# Interface mutations in a minibinder designed against nitrite reductase

A phenylalanine on one strand of the target, nitrite reductase (NAD(P)H) from Eubacteriales, was the most distinctive residue of the site, where it met side chains from two helices of a 78-residue minibinder. All structures and binding effects described here came from structure prediction, not from experiment.

Target sequence, possibly a single domain: MDGVIIMGEAIFRQKNKQIAVNVIAACGVMTPRQFAGLGKIAEDLESSGLKLTSRQTVIVLLEEDKLPAFKEELQILGLNISPFGNSIRAVKACSGNAELCRRAITDALNIGIEIQSKYLGQPVPDDFKIAVAGCPRGCTDPYCADFGIIGCSRNLYNIAIGGRGSSGNPLHGRTIAKKCDQRTVFQVLDFVLDKYRKFAEPEERLCKTISRLGIEAFTPNFQLPEKNDVDEEFVAFLTSGE

Starting binder: HKHYDVDLDDGMSPEEMIEAMLDAFEEEIEKNGDFDDEDEELFMLMAQNFVKKEGGPNAEEMEEFFQDFMNSFFEKKQ

Here is the predicted structure of the unmutated complex.
């Protein structure tokens, strides 16, 4: 008899057969069908509660024997269970875009969705949290994320890394790149992840790796060589490979 | 699985037991440097739901809940 052991998914089991399932949509964006459907499924399966989290996800409390039916219904709705463990987590993005937040200087919501689509669940030495804000108000607390993206002018972002949320010892991320367009944001993210994967000790958060090795190890050089031949790998690193 | 330290007895109210369990949870997370508000939020939701079950748990059942949560939580982080 196989128990329900779900590796890499945010499902937490108790001996009393209760489970908590962390449900995600892209940056908290659901269609009305998805939102109403999630509520209806939870009600039909006799969930004891749903809770919106600070990472823009929904925890659903269920009896364990309801999990297979719940997972099936989630798939029909196009909703997912959050990854857990040593992985890139759901992206947190503010409502910044032309339609939802007048204070947004540049888009946070669409870039956040695109980042999640590309990076969600990828393995890393410990967990890795990404937050996007469309203006310096930082409503998603990007300076508390491992990788924070903050709109600074039209279509441009500043990037801060090495933040950590409240735990008694919160850390404010440090800016490593300024005035990055979206393509450069993805390049910086790839660079930071490459360095983190290469240099972190097992189970080491990015903030601790930075503390041990220095921020310079995680700060990319965006200068391109002029007319001279240069290491192709270095140039490819700084650009998206034209 | 590992056994995590928590000191509960039947003289505590359910609220006191939850607070003791939260303190122990936070202490274990801080050893690894991975604590954040989302982890605390998950713990509190599950603990409060467990306490609401008919009849309520005693100290032994609360400790078993805590050990099960901690083992499940840290296994998923490994």
């Amino acid at each position: 008899m196989d128990g329900v052991i779900i590796m890499g998914e945010a499902i937490f089991r108790q001996k009393n057969k209760q489970i908590a399932v962390n449900v995600i949509a892209a940056c908290g964006v659901m269609t009305p069908r998805q939102f109403a459907g999630l509520g209806k499924i939870a009600e039909d399966l006799e969930s004891s509660g749903l809770k919106l989290t600070s990472r823009q996800t929904v925890i659903v409390l269920l009896e364990e024997d309801k999990l297979p039916a719940f997972k099936e219904e989630l798939q029909i709705l196009g909703l997912n269970i959050s990854p857990f463990g040593n992985s890139i987590r759901a992206v947190k993005a503010c409502s910044g875009n032309a339609e939802l937040c007048r204070r947004a200087i540049t888009d946070a919501l669409n870039i956040g969705i695109e980042i999640q689509s590309k990076y969600l669940g990828q393995p890393v030495p410990d967990d890795f949290k990404i937050a996007v804000a469309g203006c310096p108000r930082g409503c998603t607390d990007p300076y508390c994320a491992d990788f924070g993206i903050i709109g600074c002018s039209r279509n441009l972002y500043n990037i801060a890394i090495g933040g950590r949320g409240s735990s008694g010892n919160p850390l404010h991320g440090r800016t490593i790149a300024k005035k990055c367009d979206q393509r450069t944001v993805f390049q910086v993210l790839d660079f930071v992840l490459d360095k983190y994967r290469k240099f972190a000790e097992p189970e080491e958060r990015l903030c601790k790796t930075i503390s041990r090795l220095g921020i310079e190890a995680f700060t990319p050089n965006f200068q391109l060589p002029e007319k001279n031949d240069v290491d192709e790998e270095f140039v490819a690193f700084l650009t998206s490979g034209e | 699985h590992k056994h995590y330290d928590v000191d509960l007895d039947d003289g505590m109210s359910p609220e006191e037991m939850i607070e003791a369990m939260l303190d122990a949870f936070e202490e274990e997370i801080e050893k690894n440097g991975d604590f954040d508000d989302e982890d605390e939020e998950l713990f509190m939701l599950m603990a409060q739901n467990f306490v609401k079950k008919e009849g309520g748990p005693n100290a032994e059942e609360m400790e078993e809940f805590f050990q099960d949560f901690m083992n499940s939580f840290f296994e998923k982080k490994q």

That phenylalanine, F12, lay against binder L42 and M46 in helix 2 and F73 and K76 in helix 3. Helix 2 also covered target I59 and L61, while the binder loop preceding it faced a charged region. Each candidate was made from, and compared with, the baseline, meaning the best design up to that point.

## 1. E41->Y/M46->L

The candidate E41->Y/M46->L came out far behind the starting design in the prediction. In helix 2, E41 had rested against target T53 and hydrogen-bonded to the backbone of S54, while M46 had contacted target F12, Q14 and A20. The mutant could not be placed reliably, and disruption at either position may have been responsible.

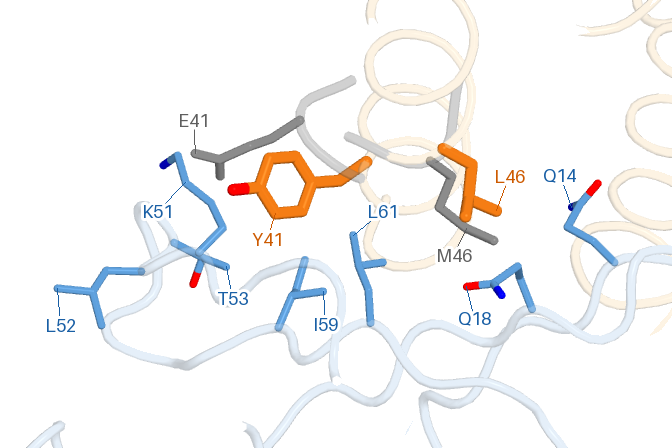
E41->Y/M46->L laid onto the earlier pose near target Q14, T53 and I59, with old side chains in gray, new ones in orange and target residues in blue. The close-ups each come from a single predicted structure, whose polar contacts are dashed; the description keeps to bonds found in a majority of the models.

## 2. D34->Q/E41->L/L45->M

A large predicted loss followed D34->Q/E41->L/L45->M, with no dependable binding geometry. Neutralizing loop residue D34 might have eased repulsion from target D126 and D127. However, leucine could not reproduce the hydrogen bond from E41 to target S54, and methionine may have disturbed the packing of L45 against target K51, I59 and L61.

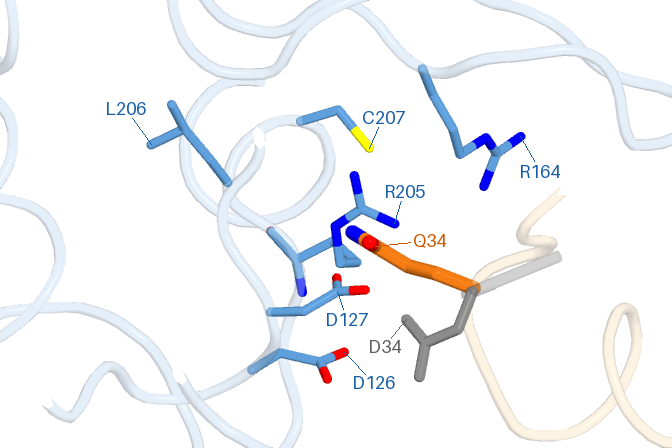
D34->Q superimposed on the earlier pose, beside target D126, D127 and R205.

## 3. L45->F/S72->Q

With L45->F/S72->Q, the modelled interaction became much stronger, and this candidate became the baseline. In helix 2, F45 kept the leucine's contacts and also reached target G49 and L50, suggesting that the ring covered the strands more fully. In helix 3, S72 had only grazed the target, whereas the longer Q72 lay against target F12 and R13 and hydrogen-bonded to the R13 backbone. Both mutations plausibly contributed.

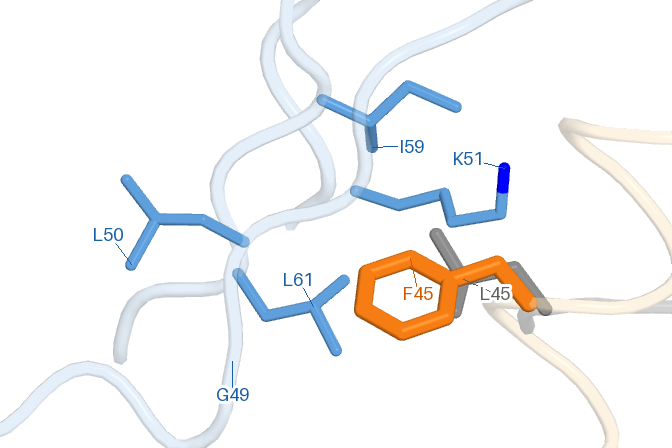
L45->F among target G49, L50, K51, I59 and L61.

## 4. N32->D/F45->Y

N32->D/F45->Y was predicted to impair binding severely, leaving the binder's position uncertain. N32, in helix 1, had made a backbone hydrogen bond to target K208, and aspartate added charge beside an already acidic binder loop. Tyrosine may have forced a hydroxyl into the largely nonpolar contact around target I59 and L61.

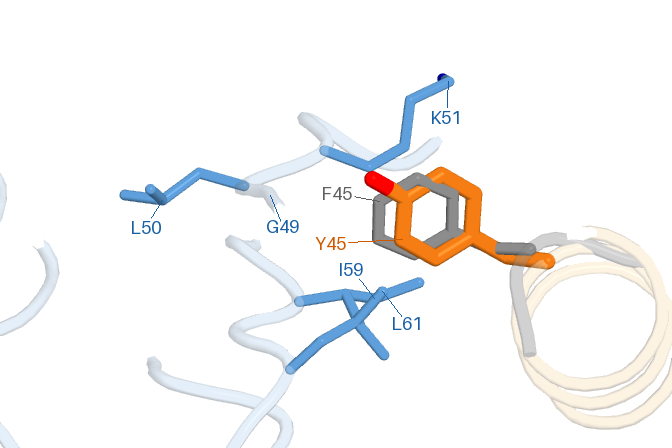
F45->Y with target G49, L50, K51, I59 and L61.

## 5. F50->L/Q78->S

F50->L/Q78->S fell far behind the baseline in the prediction and yielded no trustworthy complex. F50, in helix 2, had leaned on target Q14, whereas the terminal Q78 scarcely reached the target. Losing the aromatic ring seemed the likelier cause, although it was not tested alone.

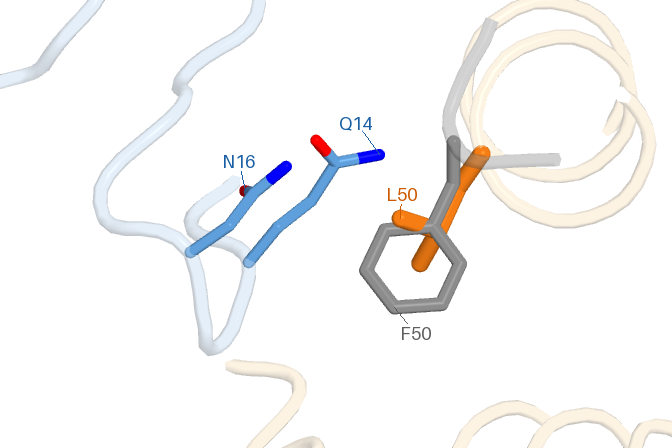
F50->L beside target Q14 and N16.

## 6. N32->Q/F65->D

The modelled interaction weakened sharply with N32->Q/F65->D, and no reliable arrangement emerged. Glutamine could in principle have preserved the backbone bond from N32 to target K208. In helix 3, aspartate replaced a ring that had covered target Q14 with a small charged group, which may have cost packing or helix stability.

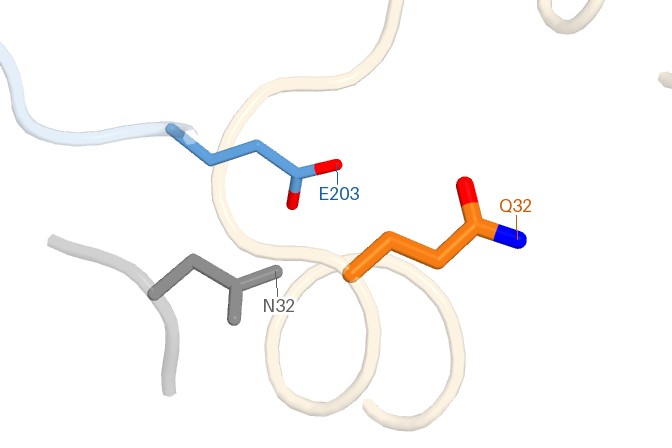
N32->Q overlaid on the earlier pose, near target E203.

## 7. F65->W/Q78->K

F65->W/Q78->K produced a predicted gain, and both mutations were carried forward. W65 stayed against target Q14 and added a hydrogen bond to it, as tryptophan's ring NH allows. K78, like the glutamine before it, only brushed target N86 and E203. Elsewhere, binder E30 gained a salt bridge to target R164, and binder E38 engaged target T53 and T57.

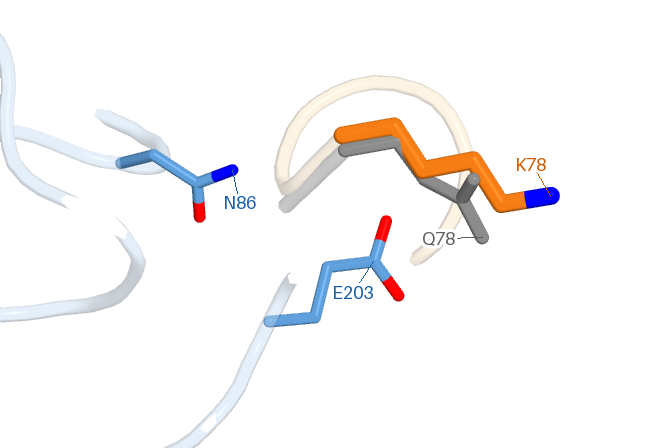
Q78->K near target N86 and E203.

## 8. K77->R/K78->Q

The pair K77->R/K78->Q came out behind the new baseline in the prediction. At the end of helix 3, R77 retained contact with target F84 and N86, but lost the lysine's salt bridge to D127 and approached the positive R205 as well as R89. Poorer charge pairing may have mattered, as may the reversion at binder position 78.

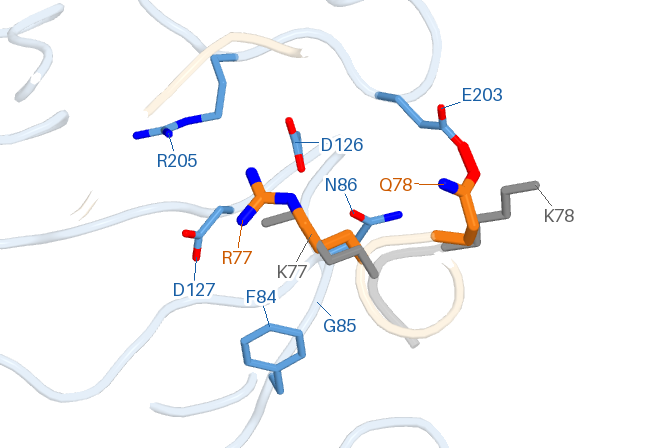
K77->R/K78->Q with target F84, N86, D127 and R205.

## 9. F45->V/F73->R/K77->L

F45->V/F73->R/K77->L brought a large predicted loss and could not be positioned with confidence. Each mutation offered a possible explanation. Valine had less surface to cover the target strands, arginine put charge where F73 had met target F12 and F84, and leucine could not pair with target D127.

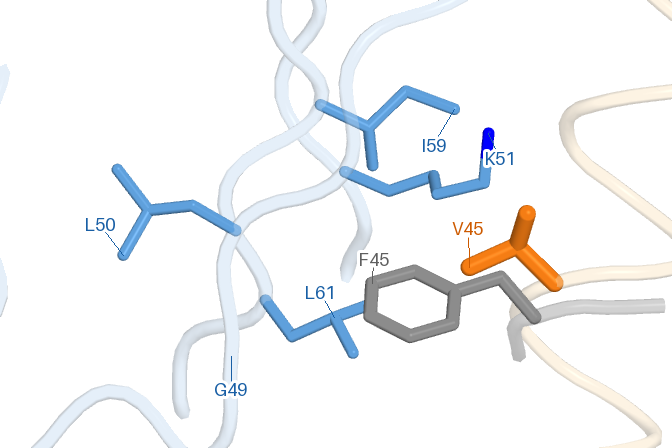
F45->V alongside target G49, L50, K51, I59 and L61.

## 10. Q72->N/K78->Q

Q72->N/K78->Q was predicted to impair binding. The local contacts did not explain this, since N72 kept the glutamine's interactions with target F12 and R13, and position 78 remained peripheral. Farther away, binder E30 and D34 lost their respective salt bridges to target R164 and K129, and binder F35 parted from target S166.

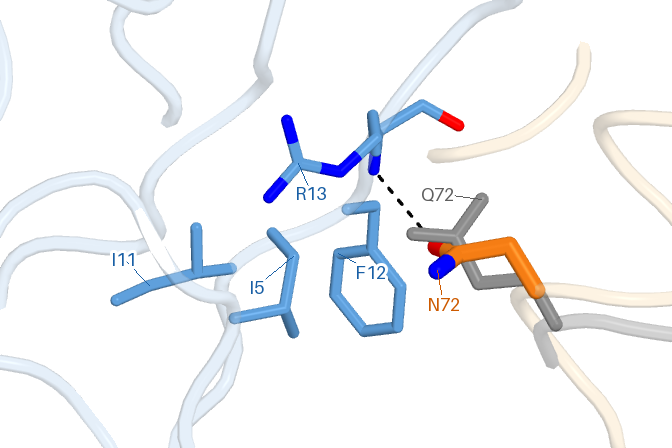
Q72->N next to target I11, F12 and R13.

## 11. F50->Y/F73->Y/K77->R

The candidate F50->Y/F73->Y/K77->R came out ahead in the prediction and replaced the baseline. Y50 lay against target N16, as F50 had in the preceding baseline, and Y73 kept target F84 but left F12. R77 now formed a salt bridge to target D126, absent in candidate 8, which perhaps offset losing D127. Target Q14 gained a hydrogen bond to the backbone of binder M46 but lost contact with binder W65. No single mutation could be credited.

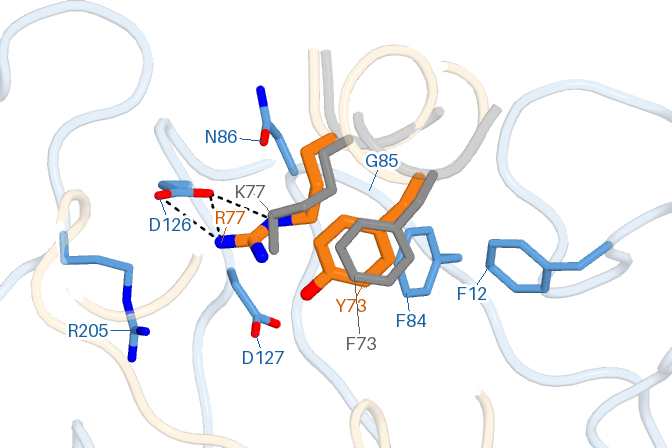
F73->Y/K77->R with target F12, F84, D126 and D127.

## 12. E38->D/K53->L

Under E38->D/K53->L, the modelled interaction became far weaker and its geometry doubtful. In helix 2, E38 had hydrogen-bonded to target N22 and T57 and formed salt bridges with R55 and R89, while binder K53 made only glancing contact. Aspartate kept the charge but may have been too short for this network, though an effect of L53 could not be excluded.

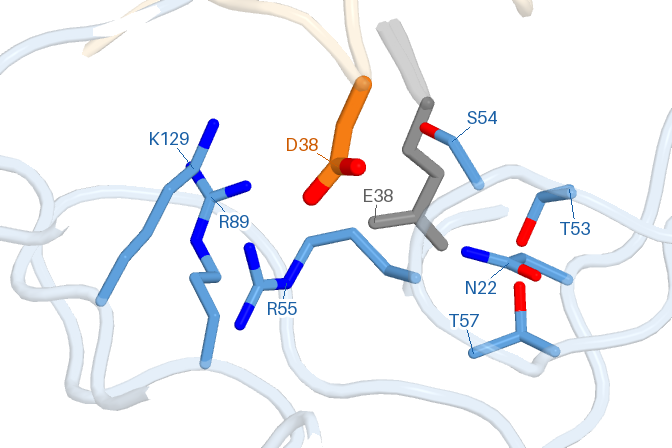
E38->D amid target N22, R55, T57 and R89.

## 13. N32->H/K76->Q

A predicted loss accompanied N32->H/K76->Q. Binder position 32 stayed at the margin of the interface. In helix 3, Q76 still touched target F12 and F84 and bonded to the I11 backbone, but lacked the lysine's hydrogen bond to the backbone of target E9. Lysine's long, charged side chain probably bridged these backbone groups better.

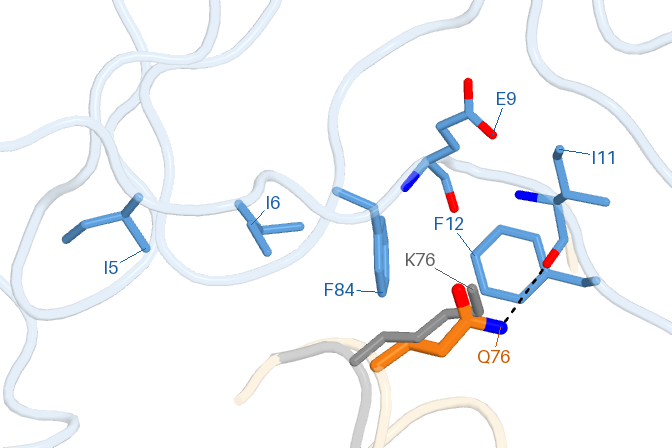
K76->Q beside target E9, I11, F12 and F84.

## 14. Y73->V/K76->Q

Y73->V/K76->Q was predicted to impair binding greatly, and no credible placement resulted. The loss exceeded that of candidate 13, which shared K76->Q. This suggested an added cost from valine, which removed the ring resting on target F84 and is also less suited to a helix.

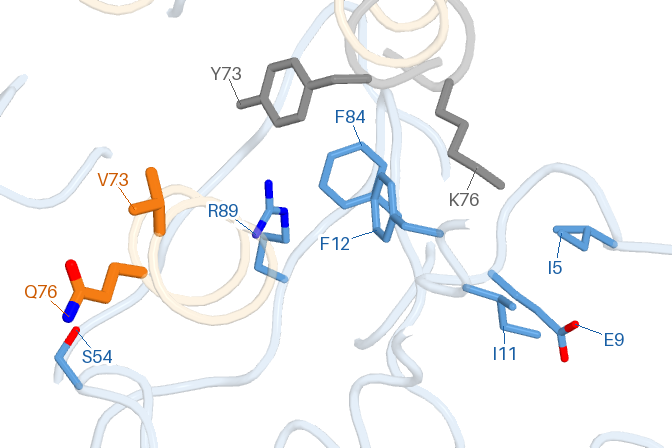
Y73->V/K76->Q mapped onto the earlier pose, with target E9, I11, F12 and F84.

## 15. D36->R/D37->N/E54->Q

D36->R/D37->N/E54->Q came out far behind in the prediction, without a convincing complex. Loop residue D36 had formed salt bridges with target R89 and K129, so arginine probably turned attraction into repulsion. In helix 2, D37 had been peripheral and E54 had hydrogen-bonded to target N16; their contributions remained unresolved.

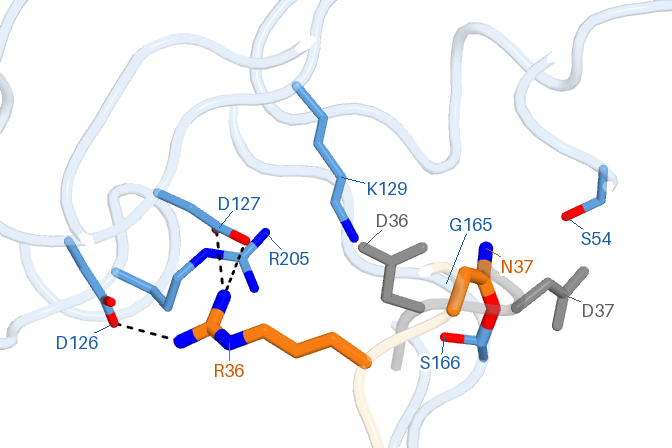
D36->R/D37->N near target S54, D127 and K129.

## The final design and the preferences of the site

The best design was candidate 11, which carried L45->F/F50->Y/F65->W/S72->Q/F73->Y/K77->R/Q78->K. It came out far ahead of the start in the prediction, with a confidently modelled interface.

Final binder: HKHYDVDLDDGMSPEEMIEAMLDAFEEEIEKNGDFDDEDEELFMFMAQNYVKKEGGPNAEEMEEWFQDFMNQYFEKRK

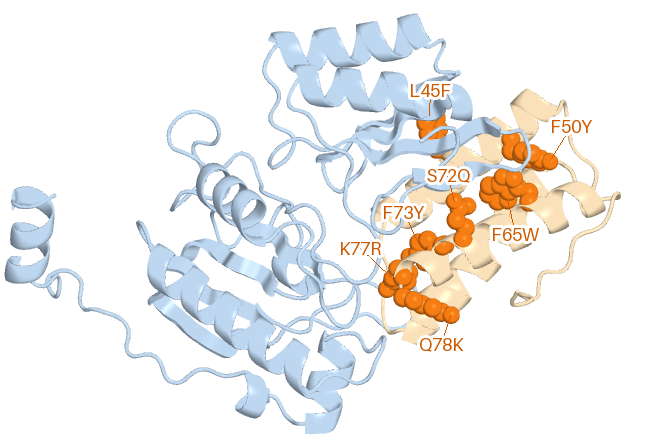
The final complex, with the target in pale blue, the binder in pale orange and side chains differing from the start as orange spheres.

The predictions favored a nonpolar center on binder helix 2, with L42 and M46 against target F12 and phenylalanine at 45 over target I59 and L61. On helix 3, they favored glutamine at 72 and lysine at 76 for bonding to the target backbone, an aromatic ring at 73 against target F84, and a positive residue at 77 paired with target D126 or D127. Aromatic residues at binder positions 50 and 65 and lysine at 78 also accompanied predicted gains.

Around this center, the favored designs kept binder D36 and E38 facing the basic patch of target R55, R89 and K129, and binder E41 bonded to target S54. Because mutations were always combined, these preferences remained inferences. Within that limit, the predictions argued against shrinking the binder's interface rings, adding a hydroxyl at 45, placing hydrophobic residues at 41, shortening E38 or reversing the charge of D36.